# Shaping a minibinder against the cytochrome c subunit of cytochrome bc1

Our target is the cytochrome c subunit of the cytochrome bc1 complex, part of the respiratory electron transport chain. The site spans helices and loops, combining histidines, a hydrophobic patch and several arginines.

Here is the target: MKNTIRLAAVLLATTVSPVSAESDLRMGERLYQENCASCHGANLEGQPDWRTRLPNGRLPAPPHDASGHTWHHTDRVLFDIVKRGPAAIVGAGYESDMPGYEGVLTDDEITSIVDYIKSTWPDKERAFQSERTREDQQAKP

And here is our starting binder, 67 residues long: MTVEEILEASLEATKKIYKETGNPKIEELEQYEDWLLVQYRIDDELGVASDKEAIQMMKDKADELLN

Predicted starting complex, target first:
């Protein structure tokens, strides 16, 4: 009687790690802390009394968490605010302490910061913002 | 009528009531109105479609923060 030993080849499937998505959020967090947190807070909490104008008449940096209004804007608006700065968007001599980051951060770096901010939101706020973004994308030609 | 014009009119009516009744939050509301108007102006300058439900949510949020 011949004993047949079947060697089961265990195929070690080397799955491509999903690390790149996690790496993008870590990059976004680092860039947020380096470029944004001094004004918007390390915990996205904004400046004290952020609803009250500073003595120079300018608005303080608002929260980026659920207590503020950041989650009311679409992805496109958030990207443009960071890239161009509020003063360039509003025009007409509007003054803002927030700079535009064009020429300082790349488009991908700006996107990673926005994605990091969005990753901190509770489900209700994230869902609201996602739906607004979807509607904005569908309205474009 | 723009989203900004609708919000301005609503807040002006509320400010009038606050002032007439001596509501202590009148100054806080006046400062916050300016902040809200800038947010709506940014959306409008970038051509984001107005959404009456979103406007109502922002007005409700403003009322919540002030109460």
């Amino acid at each position: 009687m011949k004993n047949t030993i079947r060697l089961a080849a265990v195929l070690l499937a080397t799955t491509v790690s999903p690390v790149s998505a996690e790496s993008d959020l870590r990059m976004g967090e680092r860039l947020y802390q380096e470029n944004c947190a001094s004004c918007h807070g390390a915990n996205l909490e904004g400046q004290p009394d952020w609803r009250t104008r500073l003595p120079n008449g300018r608005l303080p940096a608002p929260p980026h968490d659920a207590s503020g209004h950041t989650w009311h804007h679409t992805d496109r608006v958030l990207f443009d605010i960071v890239k161009r700065g509020p003063a360039a968007i509003v025009g007409a001599g509007y003054e803002s302490d927030m700079p535009g980051y064009e020429g300082v951060l790349t488009d991908d770096e700006i996107t990673s910061i926005v994605d990091y901010i969005k990753s901190t939101w509770p489900d209700k706020e994230r869902a609201f913002q996602s739906e607004r973004t979807r509607e904005d994308q569908q309205a474009k030609p | 009528m723009t989203v900004e014009e609708i919000l301005e009119a609503s807040l002006e009516a509320t400010k009038k009531i606050y002032k007439e009744t001596g509501n202590p939050k009148i100054e806080e509301l006046e400062q916050y109105e300016d902040w809200l108007l800038v947010q709506y102006r940014i959306d409008d300058e970038l051509g984001v479609a107005s959404d009456k439900e979103a406007i109502q949510m922002m007005k409700d949020k403003a009322d919540e923060l002030l109460n």

The binder meets the site with its second and third helices. Every structure and change in binding we discuss is computed, not measured. Each round makes replacements in the baseline, meaning the best design so far.

## Round 1: S50N

In the S50N variant, the predicted interaction with the target is weakened. Ser50 sits in a binder loop without lasting target contact, and the asparagine version cannot be placed reliably, so the contacts offer no explanation. We keep the starting design.

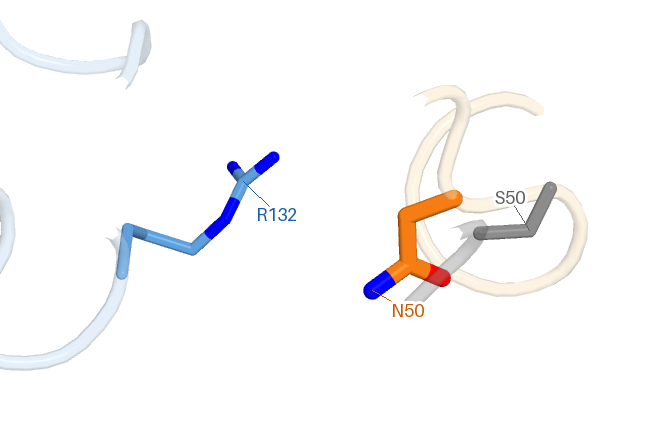
S50N beside target Arg132, with the old side chain gray, the new one orange and the target blue. Each close-up shows one of several predicted models, with close polar atoms joined by dashes; a bond that most other predictions lack is treated as absent in the text.

## Round 2: L46A, S50N and A54V

For the L46A, S50N and A54V variant, predicted binding improves greatly. On helix 2, Ala46 keeps a backbone hydrogen bond to target Arg76 but gives up leucine's packing against Val77, Asp80 and Ile89. Asn50 grazes target Arg132, while position 54 on helix 3 loses touch with it.

Elsewhere, binder Val48 gains contact with target Asp136, and binder Asp43 loses its salt bridge to Arg132. The binder may be settling differently, but we cannot credit any single replacement. All three enter the baseline.

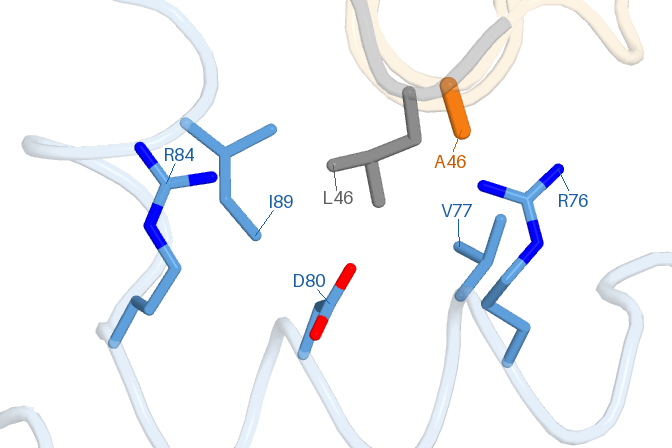
L46A with target Arg76, Val77, Asp80, Arg84 and Ile89.

## Round 3: E45K

Think of E45K as an upgrade to predicted binding. On helix 2, glutamate and lysine both rest against target Ile89, so the contacts don't explain the gain. Perhaps lysine's longer hydrocarbon stem suits that greasy neighbor. We carry Lys45 forward.

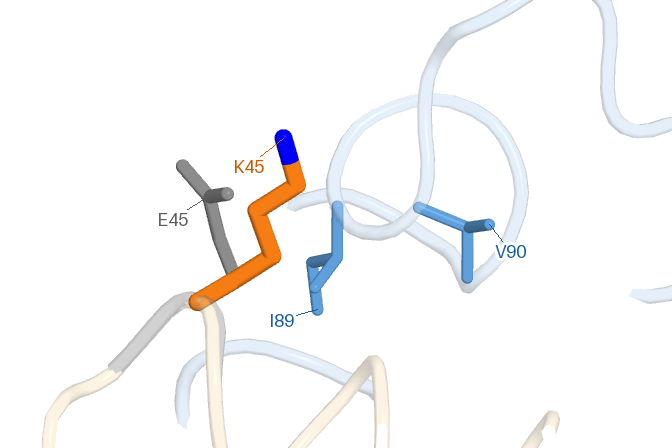
E45K with target Ile89 and Val90.

## Round 4: Q39T

In the Q39T variant, the modelled interaction is greatly weakened. Gln39, on helix 2, lies against target His69 and hydrogen bonds to His73. With threonine, no dependable arrangement emerges, possibly because it is too short to serve both histidines. The baseline stands.

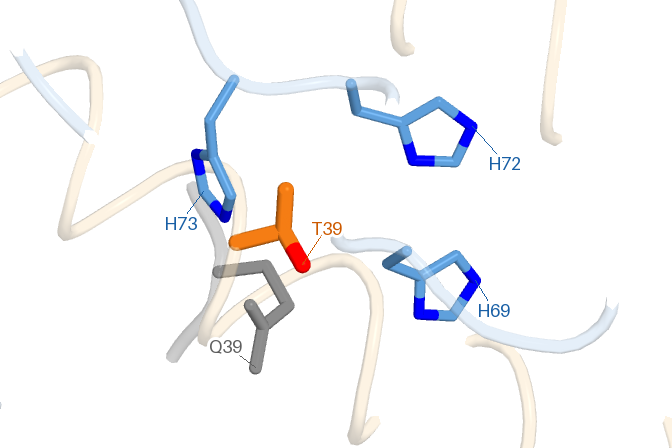
Q39T with target His69, His72 and His73.

## Round 5: D43N

For the D43N variant, computed binding deteriorates sharply. This helix 2 position keeps its hydrogen bond to target His73 and adds one to the backbone of His72. However, binder Lys45 loses target Ile89, and binder Glu53 loses its bond to His72. Asparagine also removes a negative charge, which may matter near target Arg132. We keep aspartate.

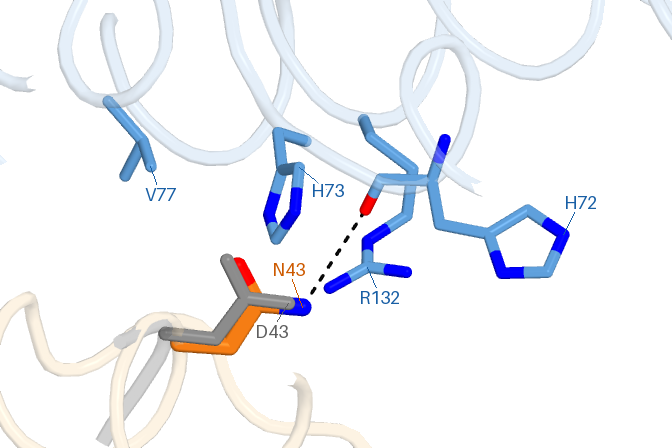
D43N with target His72, His73, Val77 and Arg132.

## Round 6: Q39I, N50E and M57S

Think of Q39I, N50E and M57S together as a large predicted downgrade. In the baseline, Gln39 engages target His69 and His73, Asn50 brushes Arg132, and Met57 on helix 3 covers His69 and His72. The variant has no trustworthy placement. Disturbing the histidine contacts from two sides is a plausible cause, though we cannot divide the blame. None is kept.

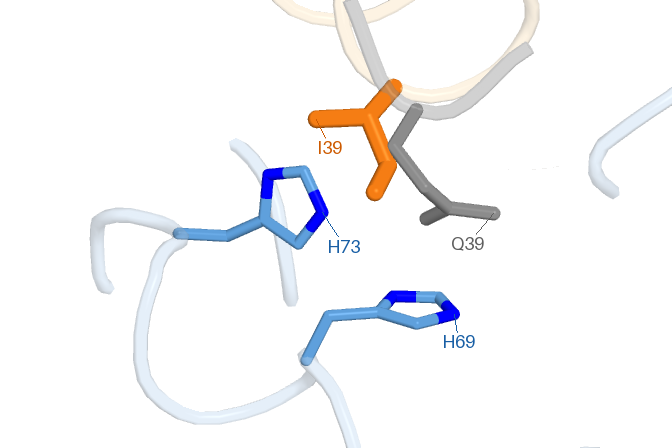
Q39I with target His69 and His73.

## Round 7: Q31N

In the Q31N variant, the predicted interaction is strengthened. Both amides hydrogen bond from helix 2 to Thr52 in a target loop, so the contacts alone don't separate them. Asparagine is one carbon shorter and may give up less freedom in making that bond. Asn31 joins the baseline.

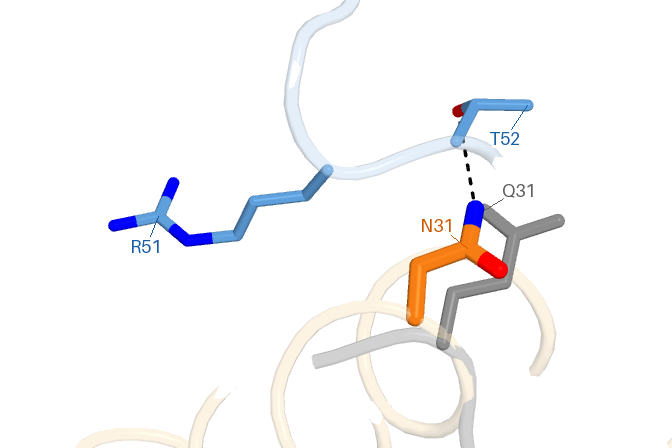
Q31N with target Arg51 and Thr52.

## Round 8: N31R, A46L and E53D

For the N31R, A46L and E53D variant, binding is expected to deteriorate. Arg31 still bonds to target Thr52, and Leu46 regains target Val77, Asp80 and Ile89. On helix 3, though, the shorter Asp53 keeps only its salt bridge to target Arg132, losing His72 and Phe128. Binder Val48 also leaves target Asp136. These losses may outweigh the added packing, and the baseline stays.

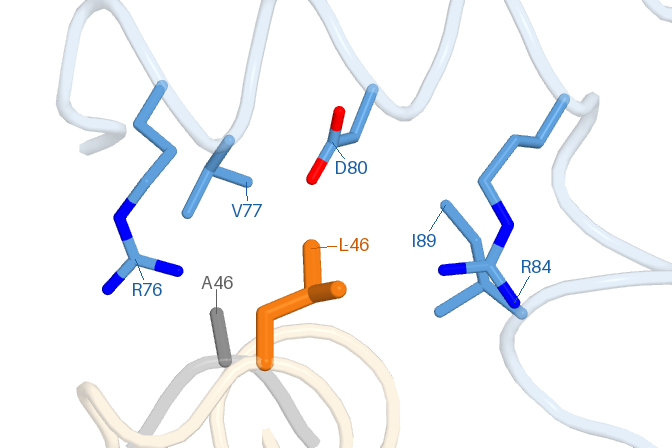
A46L with target Arg76, Val77, Asp80, Arg84 and Ile89.

## Round 9: Q39S

Think of Q39S as a major downgrade to modelled binding. Serine still hydrogen bonds to target His73 but no longer reaches His69. Binder Trp35 also loses target Arg51, and binder Glu53 its bond to His72. As with threonine, we can infer that length matters along with polarity. Gln39 stays.

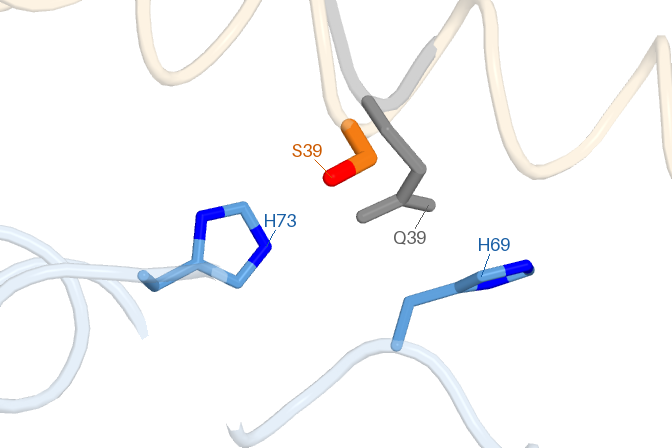
Q39S with target His69 and His73.

## Round 10: Y32Q

In the Y32Q variant, the computed interaction is much weaker. Tyr32 on helix 2 lies against target Arg51, and with glutamine the binder's placement becomes uncertain. An aromatic ring offers arginine a broad, flat surface that an amide probably cannot match. We keep tyrosine.

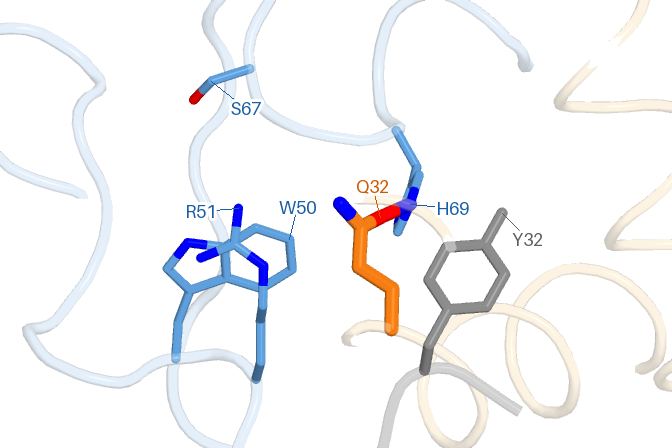
Y32Q with target Trp50, Arg51, Ser67 and His69.

## Round 11: A46V

For the A46V variant, predicted binding deteriorates severely. Ala46 bonds to target Arg76 through its backbone, whereas valine yields no convincing complex. Size alone is an unlikely cause, since the larger leucine can keep that bond. Valine branches right beside the backbone, which may strain the helix or crowd the target. Alanine stays.

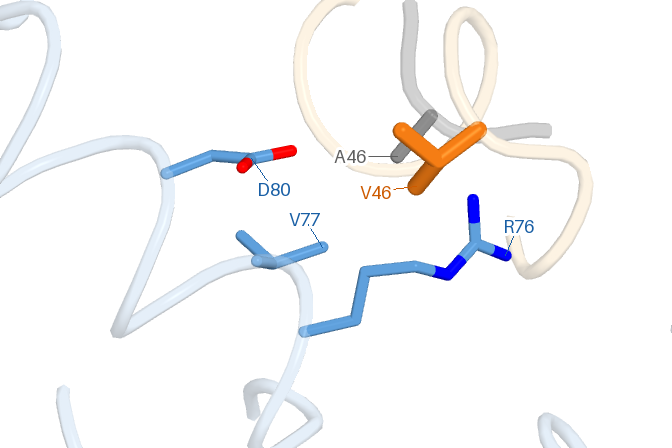
A46V with target Arg76, Val77 and Asp80.

## Round 12: Y32R, I42R and E53W

Think of Y32R, I42R and E53W as a steep downgrade in predicted binding. Baseline Tyr32 meets target Arg51, Ile42 on helix 2 nestles among target Ile81, Ile89 and Val90, and Glu53 pairs with target Arg132. The variant cannot be positioned reliably.

Each replacement is suspect: the first brings like charges together, the second puts charge into a hydrophobic patch, and the third removes a salt bridge. We keep none.

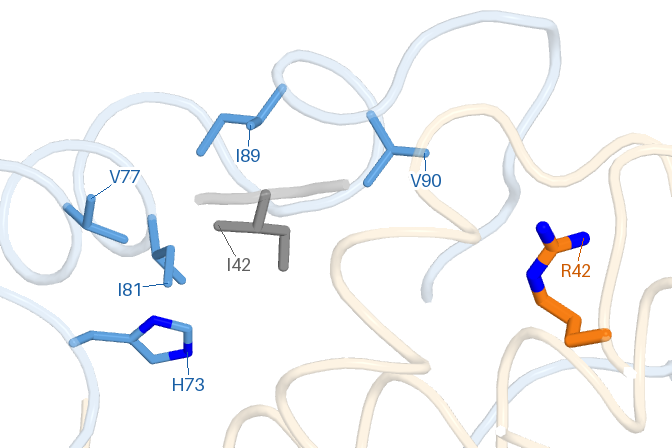
I42R, laid onto the earlier design's pose, with target His73, Val77, Ile81, Ile89 and Val90.

## Round 13: V48L

In the V48L variant, the modelled interaction is greatly weakened. Val48, in the binder loop, touches target Asp136 and makes a backbone hydrogen bond to Arg132. Leucine leaves the complex poorly defined, perhaps because its extra length does not fit. Valine remains.

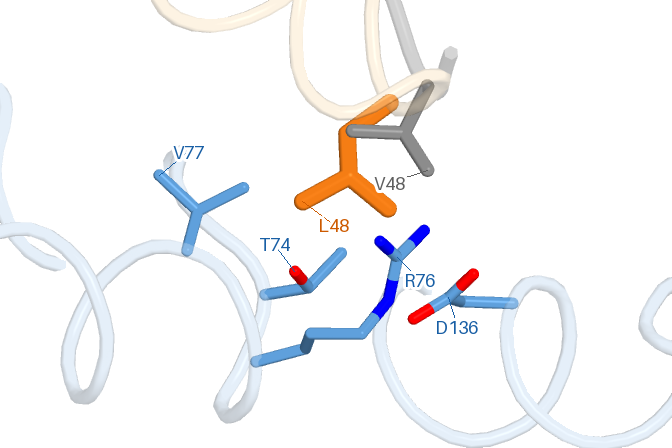
V48L, laid onto the earlier design's pose, with target Thr74, Arg76, Val77 and Asp136.

## Round 14: Q39E, A46L and V48T

For the Q39E, A46L and V48T variant, predicted binding persists about unchanged. Glu39 has glutamine's reach and holds both target His69 and His73. Leu46 adds packing on target Val77 and Ile89, while Thr48, similar in shape to valine, trades target Arg132 and Asp136 for Val77. Gains and losses could be cancelling here. The baseline stands.

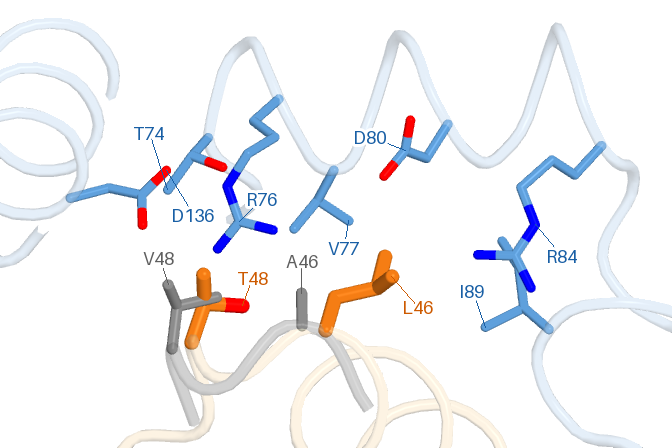
V48T and A46L with target Thr74, Arg76, Val77, Asp80, Arg84, Ile89 and Asp136.

## Round 15: M57I

Think of M57I as a large downgrade to computed binding. Both side chains touch target His69 and His72, so the contacts don't account for it. Flexible, unbranched methionine may simply mold to the rings better. We keep Met57.

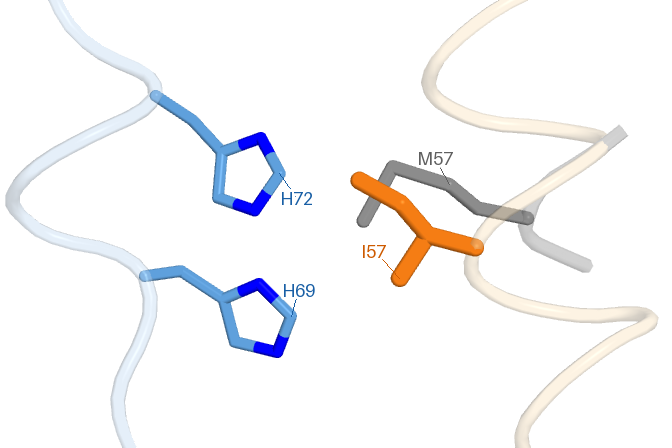
M57I with target His69 and His72.

## Round 16: E30A

In the E30A variant, the predicted interaction is strengthened. Neither residue at this helix 2 position holds a target contact, but binder Asp34, one turn along, gains packing against target Arg53. The effect looks indirect, perhaps through alanine steadying the helix. Ala30 enters the baseline.

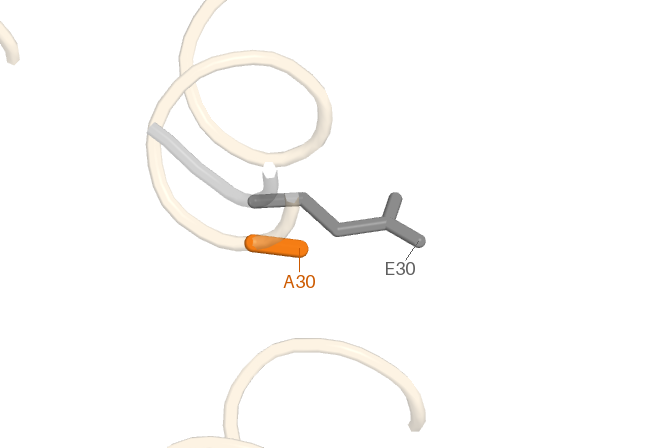
E30A, with no target residue close enough to draw.

## Round 17: A46D

For the A46D variant, expected binding stays about the same. Aspartate keeps the backbone bond to target Arg76, adds a salt bridge to it, and rests against both Arg76 and Val77. It also approaches the target's negative Asp80, and that repulsion may cancel the benefit. We stay with alanine.

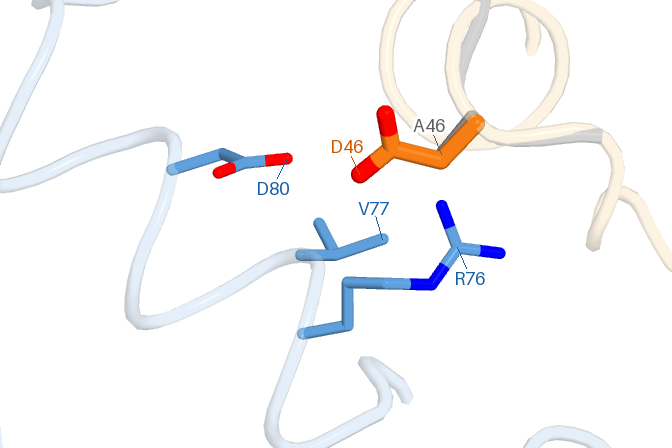
A46D with target Arg76, Val77 and Asp80.

## Round 18: D43Q

Think of D43Q as a severe downgrade to predicted binding. Glutamine keeps the hydrogen bond to target His73, adds packing there, and bonds to the backbone of His72. Both neutral amides have now added contacts and fared much worse, which suggests that aspartate's charge matters. Asp43 stays.

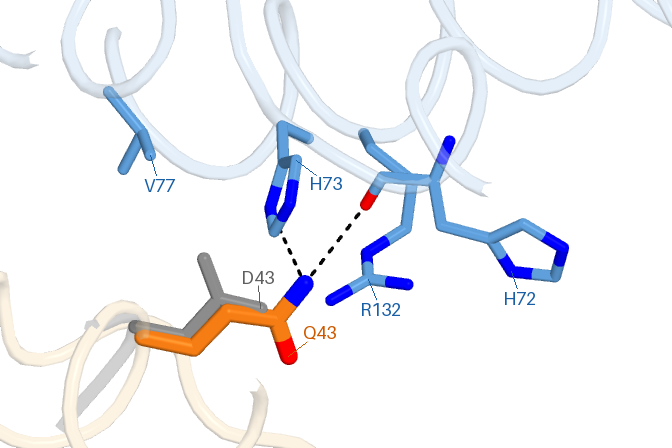
D43Q with target His72, His73, Val77 and Arg132.

## What this target wants

The best design comes from round 16 and is predicted to bind far better than the start. It carries E30A, Q31N, E45K, L46A, S50N and A54V.

Here is its sequence: MTVEEILEASLEATKKIYKETGNPKIEELANYEDWLLVQYRIDDKAGVANDKEVIQMMKDKADELLN

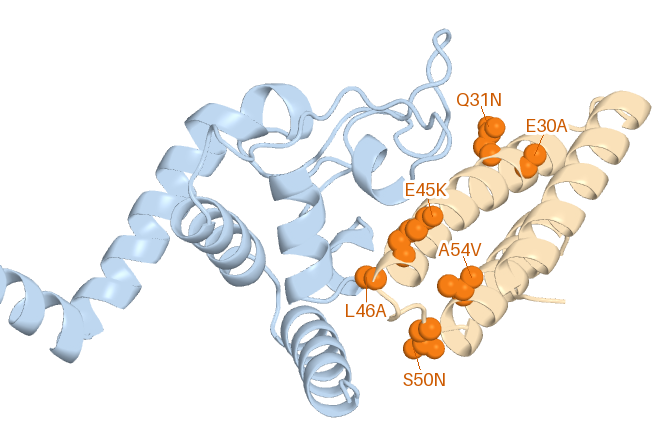
The final complex, with the target pale blue, the binder pale orange and side chains that differ from the start as orange spheres.

So what do the predictions favor? At the target's histidines, they favor a binder with a long polar side chain at 39, aspartate at 43 and methionine at 57, supported by Glu53 linking target His72 and Arg132. Against the target loop from Trp50 to Arg53, the preferred design offers aromatic Tyr32 and Trp35, a short amide at 31 and a salt bridge from Asp34, with alanine nearby at 30.

On the hydrophobic side, binder Val38 meets target Tyr94, Ile42 covers the patch around target Ile89, and lysine is preferred to glutamate at 45. Alanine suffices at 46, and compact valine suits 48.

The predictions argue against shortening 39, neutralizing 43, removing the ring at 32, lengthening 48, or branching next to the backbone at 46 or 57. Charge at 42 also looks risky, although we see it only alongside other replacements.